The target was a DUF1795 domain-containing protein from a Spirochaetaceae bacterium, a member of a family whose name marks it as a domain of unknown function. The chain studied, which may be one domain of the full protein, was:
Target sequence: MSRLPEHIHWFSWNTRISLELPIGFEEEQEDAESATAIYADDPDDDGNPIARVMARTVALPTGAPDDSFRRLAHEAASMDGHTVIASHELEIDGMPAVRQLLRQYYEESEVIRHETYAQAANLVFTIIALTSADRQDDYLSAFDHAADTARFILLP

The site combined a strand surface, a helix and several loops. Target residues Ile38, Met54, Val58, Ile128 and Leu130 offered greasy side chains on the strands, with Arg52, Arg56 and Arg113 among them. The helix contributed Ser68, Arg71, Leu72 and Glu75, and a nearby loop contributed Pro61 and Ala64. Acidic residues, including Glu28, Glu30, Asp31, Glu33 and Asp46, lay toward the edges.

The binder was a minibinder of two helices joined by an acidic linker:
Starting binder: KKLKKEDIIKYLIYSLFVFIKFMVNLYDDINDDGDDDDDDEEKEEYLIDLNKLIKFIIKWLKKN

Here is the predicted structure of the unmutated complex.
Amino acid sequence: MSRLPEHIHWFSWNTRISLELPIGFEEEQEDAESATAIYADDPDDDGNPIARVMARTVALPTGAPDDSFRRLAHEAASMDGHTVIASHELEIDGMPAVRQLLRQYYEESEVIRHETYAQAANLVFTIIALTSADRQDDYLSAFDHAADTARFILLP
Amino acid sequence: KKLKKEDIIKYLIYSLFVFIKFMVNLYDDINDDGDDDDDDEEKEEYLIDLNKLIKFIIKWLKKN
Repeated sequence: MSRLPEHIHWFSWNTRISLELPIGFEEEQEDAESATAIYADDPDDDGNPIARVMARTVALPTGAPDDSFRRLAHEAASMDGHTVIASHELEIDGMPAVRQLLRQYYEESEVIRHETYAQAANLVFTIIALTSADRQDDYLSAFDHAADTARFILLP
Repeated sequence: KKLKKEDIIKYLIYSLFVFIKFMVNLYDDINDDGDDDDDDEEKEEYLIDLNKLIKFIIKWLKKN
């Protein structure tokens, strides 16, 4: 008996990022000092990992350019073993952002990476989602939804 | 082939190393006058932030 996917709202004061993820995702790790939260969905009973979403907020130093989010996205896309499938700019929660879809090969394993980088002043909000390439059809729309529903809390 | 848990952690850690590389390059660009000793206080704060990230990576690796 299967049920239609539903989404749950996740939020962390450590990251100041809220987003919606399908039922099945659980919080795997949260760290206040690095402003990082990781959510996991491992639906198979054999314990193999299937999908992860990492939300992380970065404070940039004084003097950092207002296009730092683009530079970060470009650096990520340029790593060895990465291939850019798609990349575009958009607005998320009123902030300029880059969304990119990357393929990564390592030791004959292949993952799909869904990465979103948004910026307001000296803050860069990152949402990095990944799944095994053979499961991308199960997760890519969920990753789009998580990024599209993202909201960022700007506190002084 | 199915991913092992340590493999997916490595893939996420790559994102954190990309960030570290980015921050090092950004710091170098801000200090482009070629004299690093005038900005020791900003450099120290920056290294503290990187150290916090490295501590998280180590903690996460030990947990898994």

In its modeled complex, helix 1 supplied most of the contacts: Leu12, Phe19, Phe22 and Leu26 covered nonpolar ground, while Tyr11 and Ser15 made hydrogen bonds. Helix 2 approached the target's acidic edge. Structures and binding effects alike were computed, and no experiment has tested them. Each mutant was compared with the baseline, the best design so far, and replaced it only if predicted to bind better.

The first mutant carried K4E, in the loop before helix 1. For K4E, predicted binding to the target was lower, and the baseline stood. Lys4 had made only slight contact with target Pro49, and Glu4 made no lasting contact. Nearby, binder Ile8 lost its contacts with Pro49 and Ala51, which may account for the decline better than the small loss at position 4 itself.

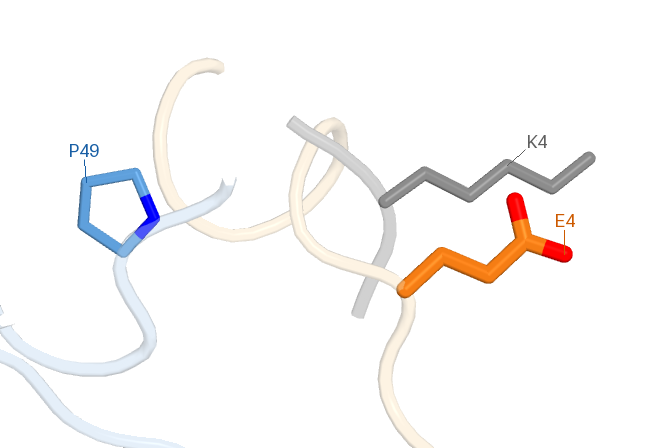
Close-up of K4E near target Pro49, with the old side chain in gray, the new one in orange and the target residue in blue. Each close-up shows one of several predicted models, with close polar atoms joined by dashes; only those that persist from model to model count as bonds in the text.

The next mutant carried F56Q, on helix 2. The F56Q change was predicted to hurt binding, so the baseline was kept. Phe56 had lain against target Gln29, Asp31, Ser34, Thr36 and Ile38. Glutamine is polar but uncharged, and its position could not be modeled reliably. The likely cost was the broad contact of the aromatic ring.

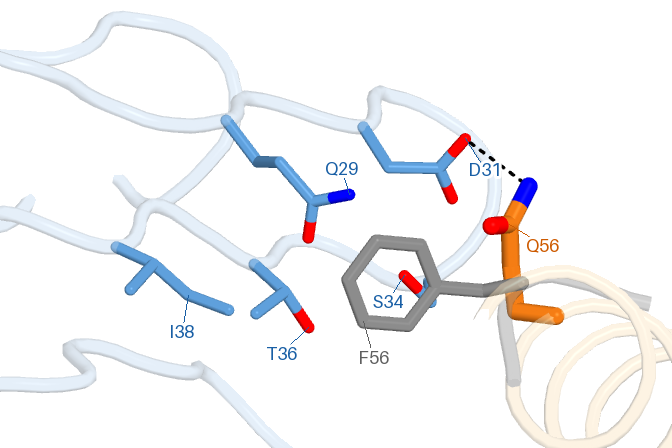
Close-up of F56Q with target residues Gln29, Asp31, Ser34, Thr36 and Ile38.

The same position then received a branched aliphatic side chain: F56I in the binder, predicted to weaken binding to the target. The baseline did not change. Isoleucine kept the nonpolar character of Phe56 but was smaller and lacked the ring. Its placement was also uncertain, so lost contact area is only a tentative explanation.

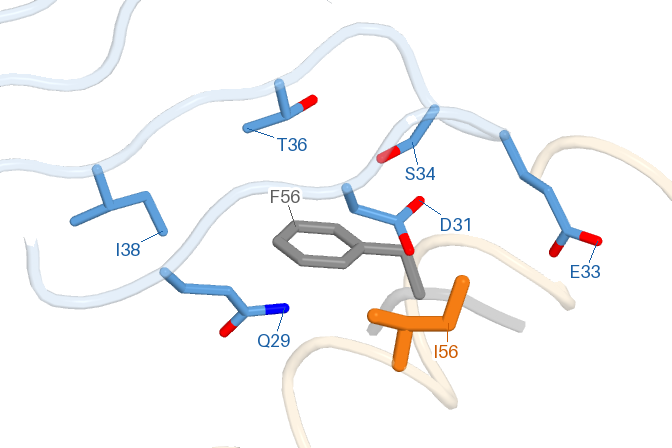
Close-up of F56I with target residues Gln29, Asp31, Glu33, Ser34, Thr36 and Ile38.

On helix 1, K21Y was tried. For K21Y, binding to the target was predicted to be steady, and the baseline was retained. Lys21 had formed a salt bridge with target Glu75 while also resting against it. Tyr21 gave up the charge pairing but kept the contact, which may have compensated.

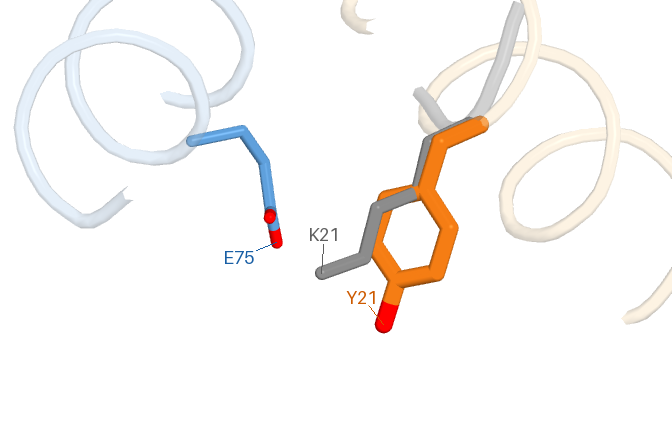
Close-up of K21Y with target residue Glu75.

L50S exchanged a greasy residue for a small polar one on helix 2. The L50S change was predicted to help binding, and it became part of the baseline. Neither Leu50 nor Ser50 held a lasting contact with the target. Elsewhere, binder Phe22 reached target Leu60, and binder Asp29 formed a salt bridge with target Arg71. How a replacement away from the interface would produce these shifts is not clear from the contacts.

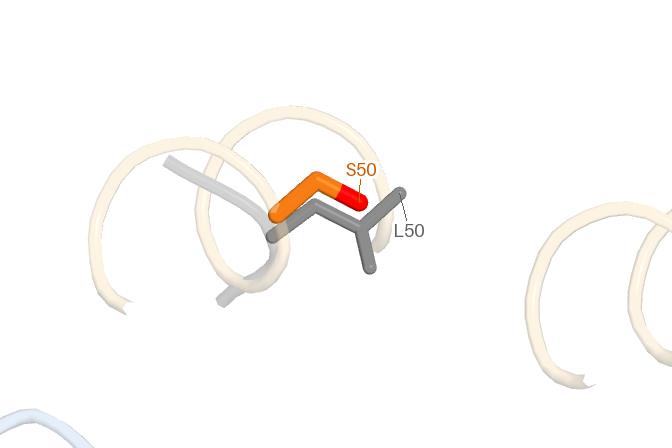
Close-up of L50S, where no target residue is close enough to be drawn.

The next mutant combined K4E in the loop with D39L and E42Q near the start of helix 2. K4E/D39L/E42Q in the binder was predicted to strengthen binding to the target, and all three replacements were carried forward. Glu4 kept a slight contact with Pro49, while Leu39 and Gln42, whose predecessors had made no lasting contact, came lightly against Pro61. Tyr11 gained a hydrogen bond to target Ser109, Leu16 met Arg56, and Met23 met Val58. Removing two acidic side chains near a nonpolar proline may have helped, but the contributions cannot be separated. K4E alone had been predicted to do worse in the earlier baseline.

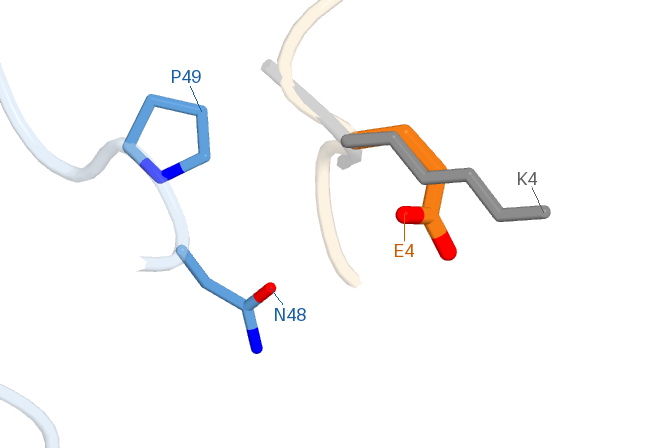
Close-up of K4E, from the combined mutant, with target residues Asn48 and Pro49.

K2H, S15V and F22L were then made together, the first in the loop and the others on helix 1. For K2H/S15V/F22L, predicted binding to the target was far lower, and the baseline was kept. Lys2 had rested on target Asn48, Ser15 had hydrogen-bonded to Arg113, and Phe22 had covered Ser68, Arg71 and Leu72. None of the new side chains could be placed reliably. Valine's side chain cannot replace serine's hydrogen bond, and leucine lacks phenylalanine's ring, but the mutant does not show which replacement cost most.

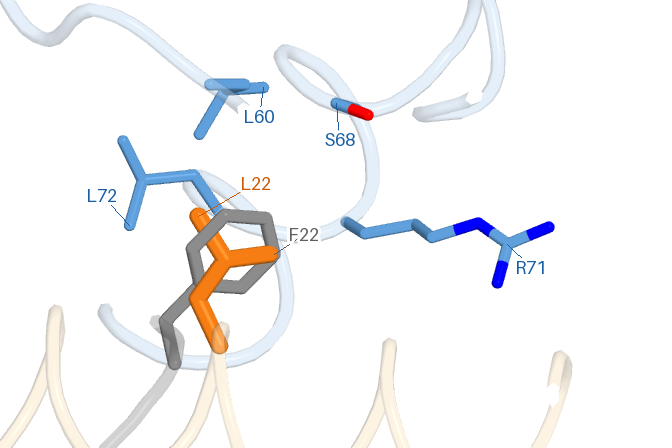
Close-up of F22L, from the combined mutant, with target residues Leu60, Ser68, Arg71 and Leu72.

D49I, on helix 2, replaced an acid with a greasy side chain. The D49I change was predicted to help binding, and it joined the baseline. Asp49 had sat close to target Glu33, a pairing of like charges. Ile49 instead lay against Glu33 and Ser34. Relief of that repulsion, together with the new contact, plausibly explains the gain.

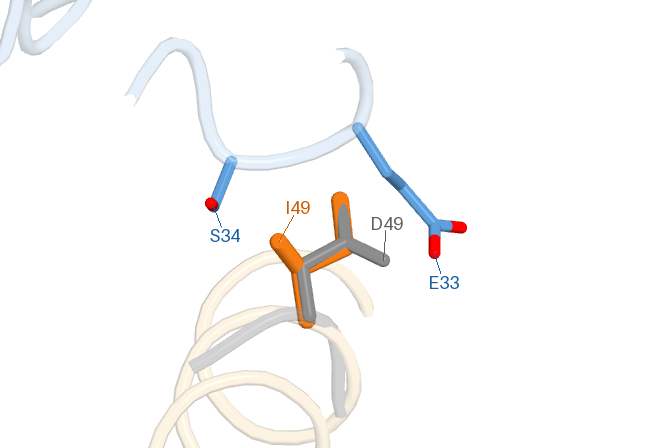
Close-up of D49I with target residues Glu33 and Ser34.

Another combination, L12F/Y14E/Y46R, altered two helix 1 residues and one on helix 2. This trio in the binder was predicted to weaken binding to the target severely, and it was not adopted. Leu12 had filled a nonpolar area around Ile38, Met54 and Leu130, also touching Arg52. Tyr14 had met Met79 and Tyr106, and Tyr46 had lightly touched Arg56 and Val58. The replacements had no dependable modeled positions. Glutamate is a poor substitute for an aromatic ring beside methionine and tyrosine, though the damage cannot be assigned to any one change.

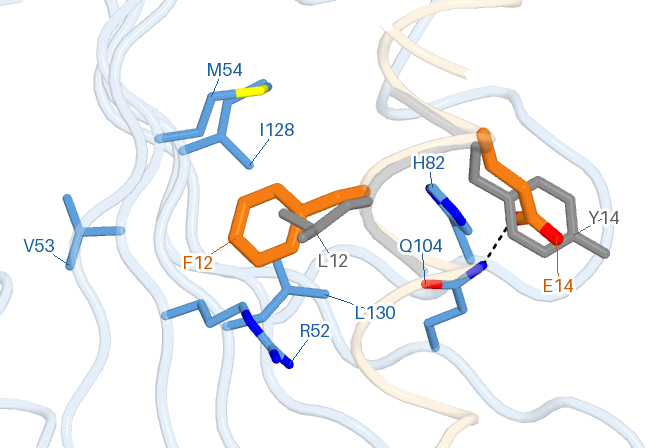
Close-up of L12F and Y14E, from the combined mutant, with target residues Arg52, Val53, Met54, His82, Gln104, Ile128 and Leu130.

L3R, Y11I and F56K were next tested as a set. For L3R/Y11I/F56K, binding to the target was predicted to be about the same, so the baseline stood. Arg3 lost Leu3's contacts with Val111 and Ser132. Ile11 still touched Gln104, Tyr106 and Val111 but lost the hydrogen bonds of Tyr11. Lys56, by contrast, gained a salt bridge with Asp31 and hydrogen bonds to Gln29 and the backbone of Glu30. Gains and losses may have offset one another, but the set could not show their separate sizes.

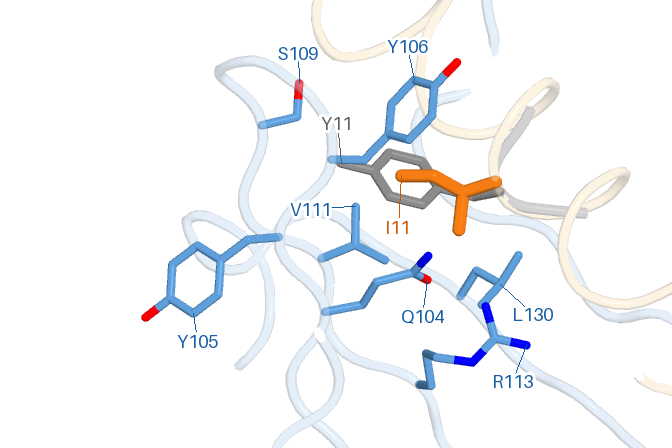
Close-up of Y11I, from the combined mutant, with target residues Gln104, Tyr105, Tyr106, Ser109, Val111, Arg113 and Leu130.

Y11I was then made alone on helix 1. The Y11I change was predicted to hurt binding, and the baseline was unchanged. Tyr11 had touched Gln104, Tyr106 and Val111, and had hydrogen-bonded through its side chain to Ser109 and to the backbone of Tyr106. Ile11 kept contact with Tyr106 and gained Leu130, but its side chain cannot hydrogen-bond. That loss is the likeliest reason.

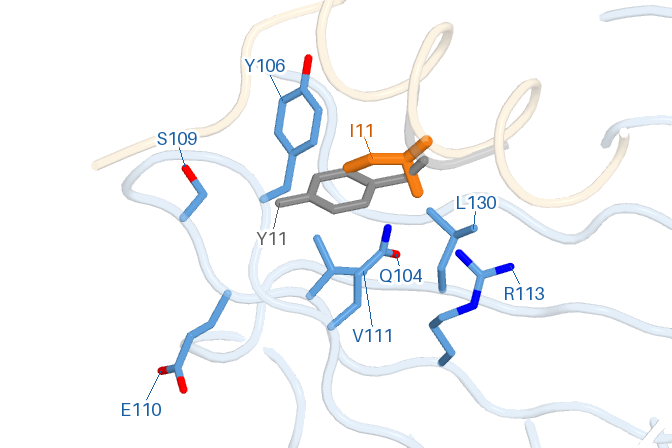
Close-up of Y11I with target residues Gln104, Tyr106, Ser109, Glu110, Val111, Arg113 and Leu130.

Toward the end of helix 1, leucine gave way to a polar amide: L26Q in the binder, predicted to weaken binding to the target. The baseline remained. Leu26 had nestled against Pro61 and Ala64, whereas Gln26 made only slight contact with Pro65 and Arg71. A polar side chain probably suited this nonpolar loop less well.

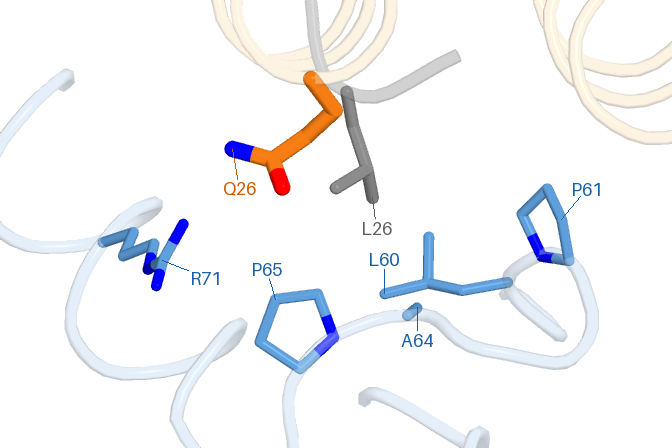
Close-up of L26Q with target residues Leu60, Pro61, Ala64, Pro65 and Arg71.

F22M returned to the helix 1 position facing the target's helix. For F22M, predicted binding to the target was lower, and the baseline stood. Met22 still met Arg71 and Leu72 and added Glu75, but it lost Ser68. Methionine is greasy yet lacks a ring, so the loss of aromatic contact is a reasonable inference.

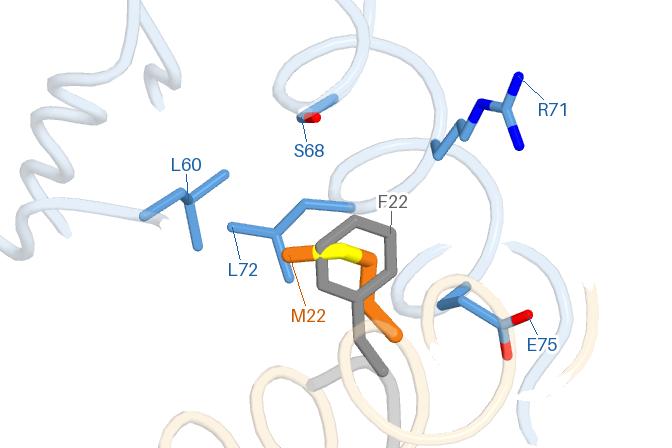
Close-up of F22M with target residues Leu60, Ser68, Arg71, Leu72 and Glu75.

I8L, also on helix 1, exchanged one aliphatic isomer for another. The I8L change was predicted to be neutral for binding, and it was not carried forward. Ile8 had touched Pro49, Arg52 and Leu130. Leu8 kept the first two and exchanged Leu130 for Ala51. The similar size and greasiness of the two side chains fit the small effect.

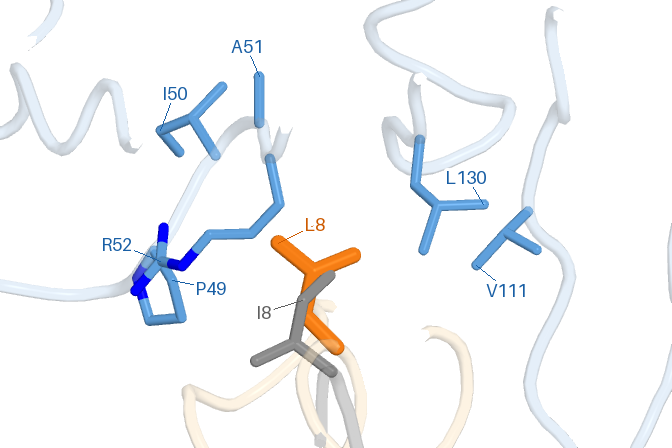
Close-up of I8L with target residues Pro49, Ile50, Ala51, Arg52, Val111 and Leu130.

Near the end of helix 1, an aromatic residue became aliphatic: Y27L in the binder, predicted to weaken binding to the target. The baseline was kept. Tyr27 had rested on Pro61, and Leu27 held no lasting contact. The loss of a ring against proline probably contributed.

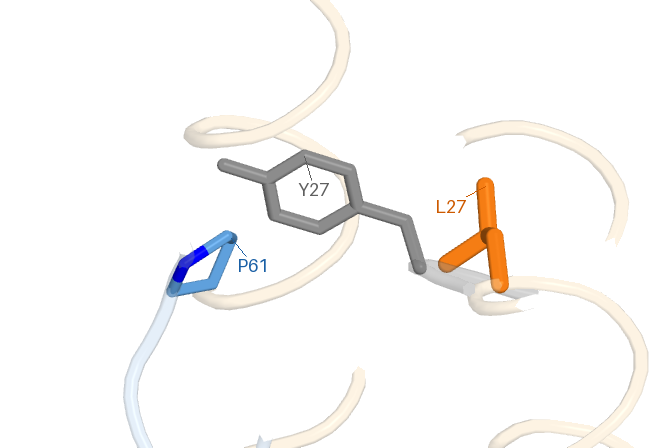
Close-up of Y27L with target residue Pro61.

Y11H tested another ring at position 11. For Y11H, binding to the target was predicted to be steady, and the baseline did not change. His11 retained contact with Gln104, Tyr106 and Val111, and its side chain hydrogen-bonded to Gln104 and Ser109. Unlike isoleucine, histidine is both aromatic and able to hydrogen-bond, which may explain why it was tolerated.

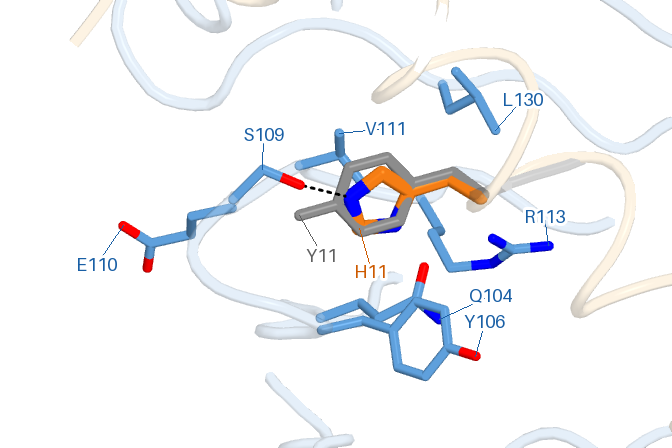
Close-up of Y11H with target residues Gln104, Tyr106, Ser109, Glu110, Val111, Arg113 and Leu130.

F56K was next made alone on helix 2. The F56K change was predicted to help binding, and it entered the baseline. In this baseline Phe56 touched only Gln29. Lys56 kept that contact, formed a salt bridge with Asp31 and hydrogen-bonded to the backbone of Glu30. A positive charge beside acidic residues is the likely advantage.

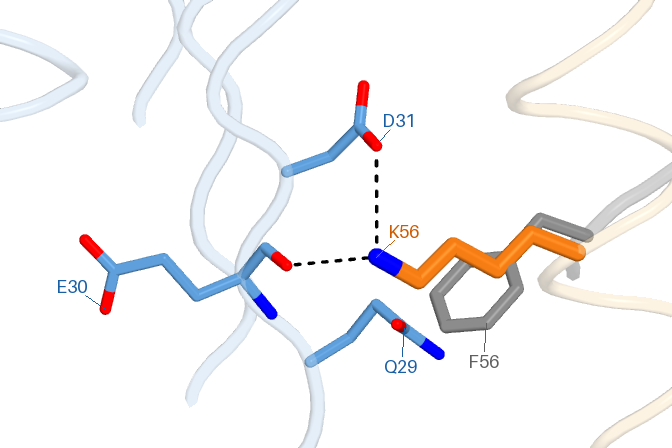
Close-up of F56K with target residues Gln29, Glu30 and Asp31.

The last mutant carried W60L, near the end of helix 2. W60L in the binder was predicted to leave binding to the target much as it was, and Trp60 was retained. Both side chains rested against Glu28. That shared contact may explain the small effect, although binder Lys2 lost its salt bridge with Asp46.

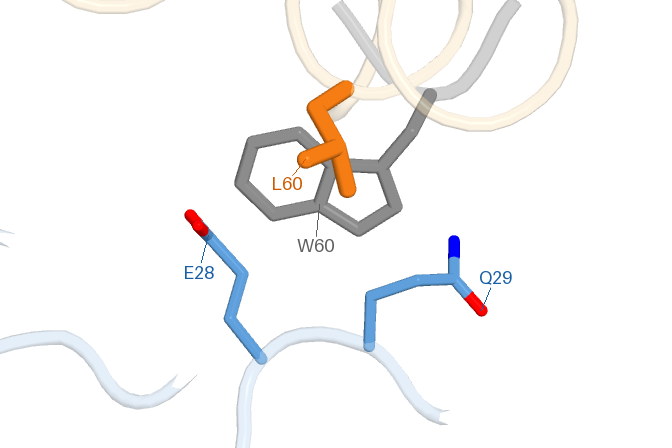
Close-up of W60L with target residues Glu28 and Gln29.

The best design was therefore the baseline that included F56K, along with L50S, K4E, D39L, E42Q and D49I. It was predicted to bind far better than the starting binder, and its interface was modeled with confidence.
Best design: KKLEKEDIIKYLIYSLFVFIKFMVNLYDDINDDGDDDDLDEQKEEYLIISNKLIKKIIKWLKKN

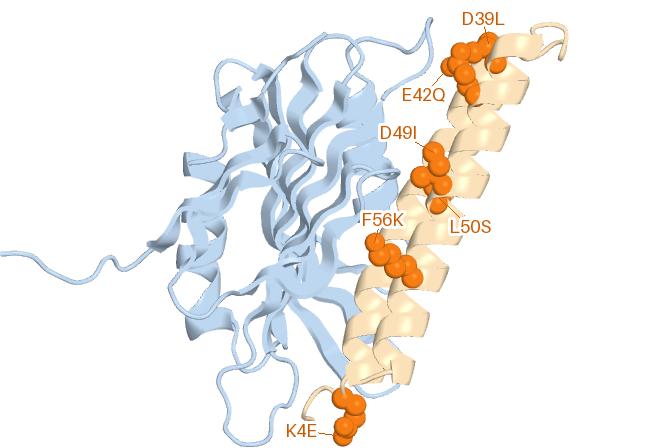
The whole final complex, with the target in pale blue, the binder in pale orange and the side chains that differ from the start shown as orange spheres.

The predictions favor a binder whose helix 1 matches the target's nonpolar surface while keeping selected polar contacts. Position 11 wants a ring that can also hydrogen-bond near Tyr106 and Ser109: tyrosine and histidine were predicted to be similar, isoleucine worse. Position 22 favors phenylalanine against Ser68, Arg71 and Leu72; methionine was predicted to be worse, while leucine was tested only in a combination. Leucine at 26 and tyrosine at 27 suit the loop around Pro61. Position 8 accepts either isoleucine or leucine, and position 21 tolerates lysine or tyrosine beside Glu75.

On helix 2, lysine at 56 suits the edge formed by Glu30 and Asp31. Glutamine and isoleucine were predicted to be worse there, though in an earlier baseline. Isoleucine at 49 is favored over an acid facing Glu33, and position 60 accepts tryptophan or leucine. The benefit of serine at 50 remains unexplained, and the merits of glutamate at 4, leucine at 39 and glutamine at 42 are known only as a set.

What to avoid follows from the same chemistry: acidic side chains facing the target's acids, a polar side chain at 26, and the loss of aromatic rings at 11, 22 and 27. Leu12, Tyr14, Ser15 and Lys2 also deserve caution, since the combinations that altered them were predicted to do far worse, but their individual importance is unresolved.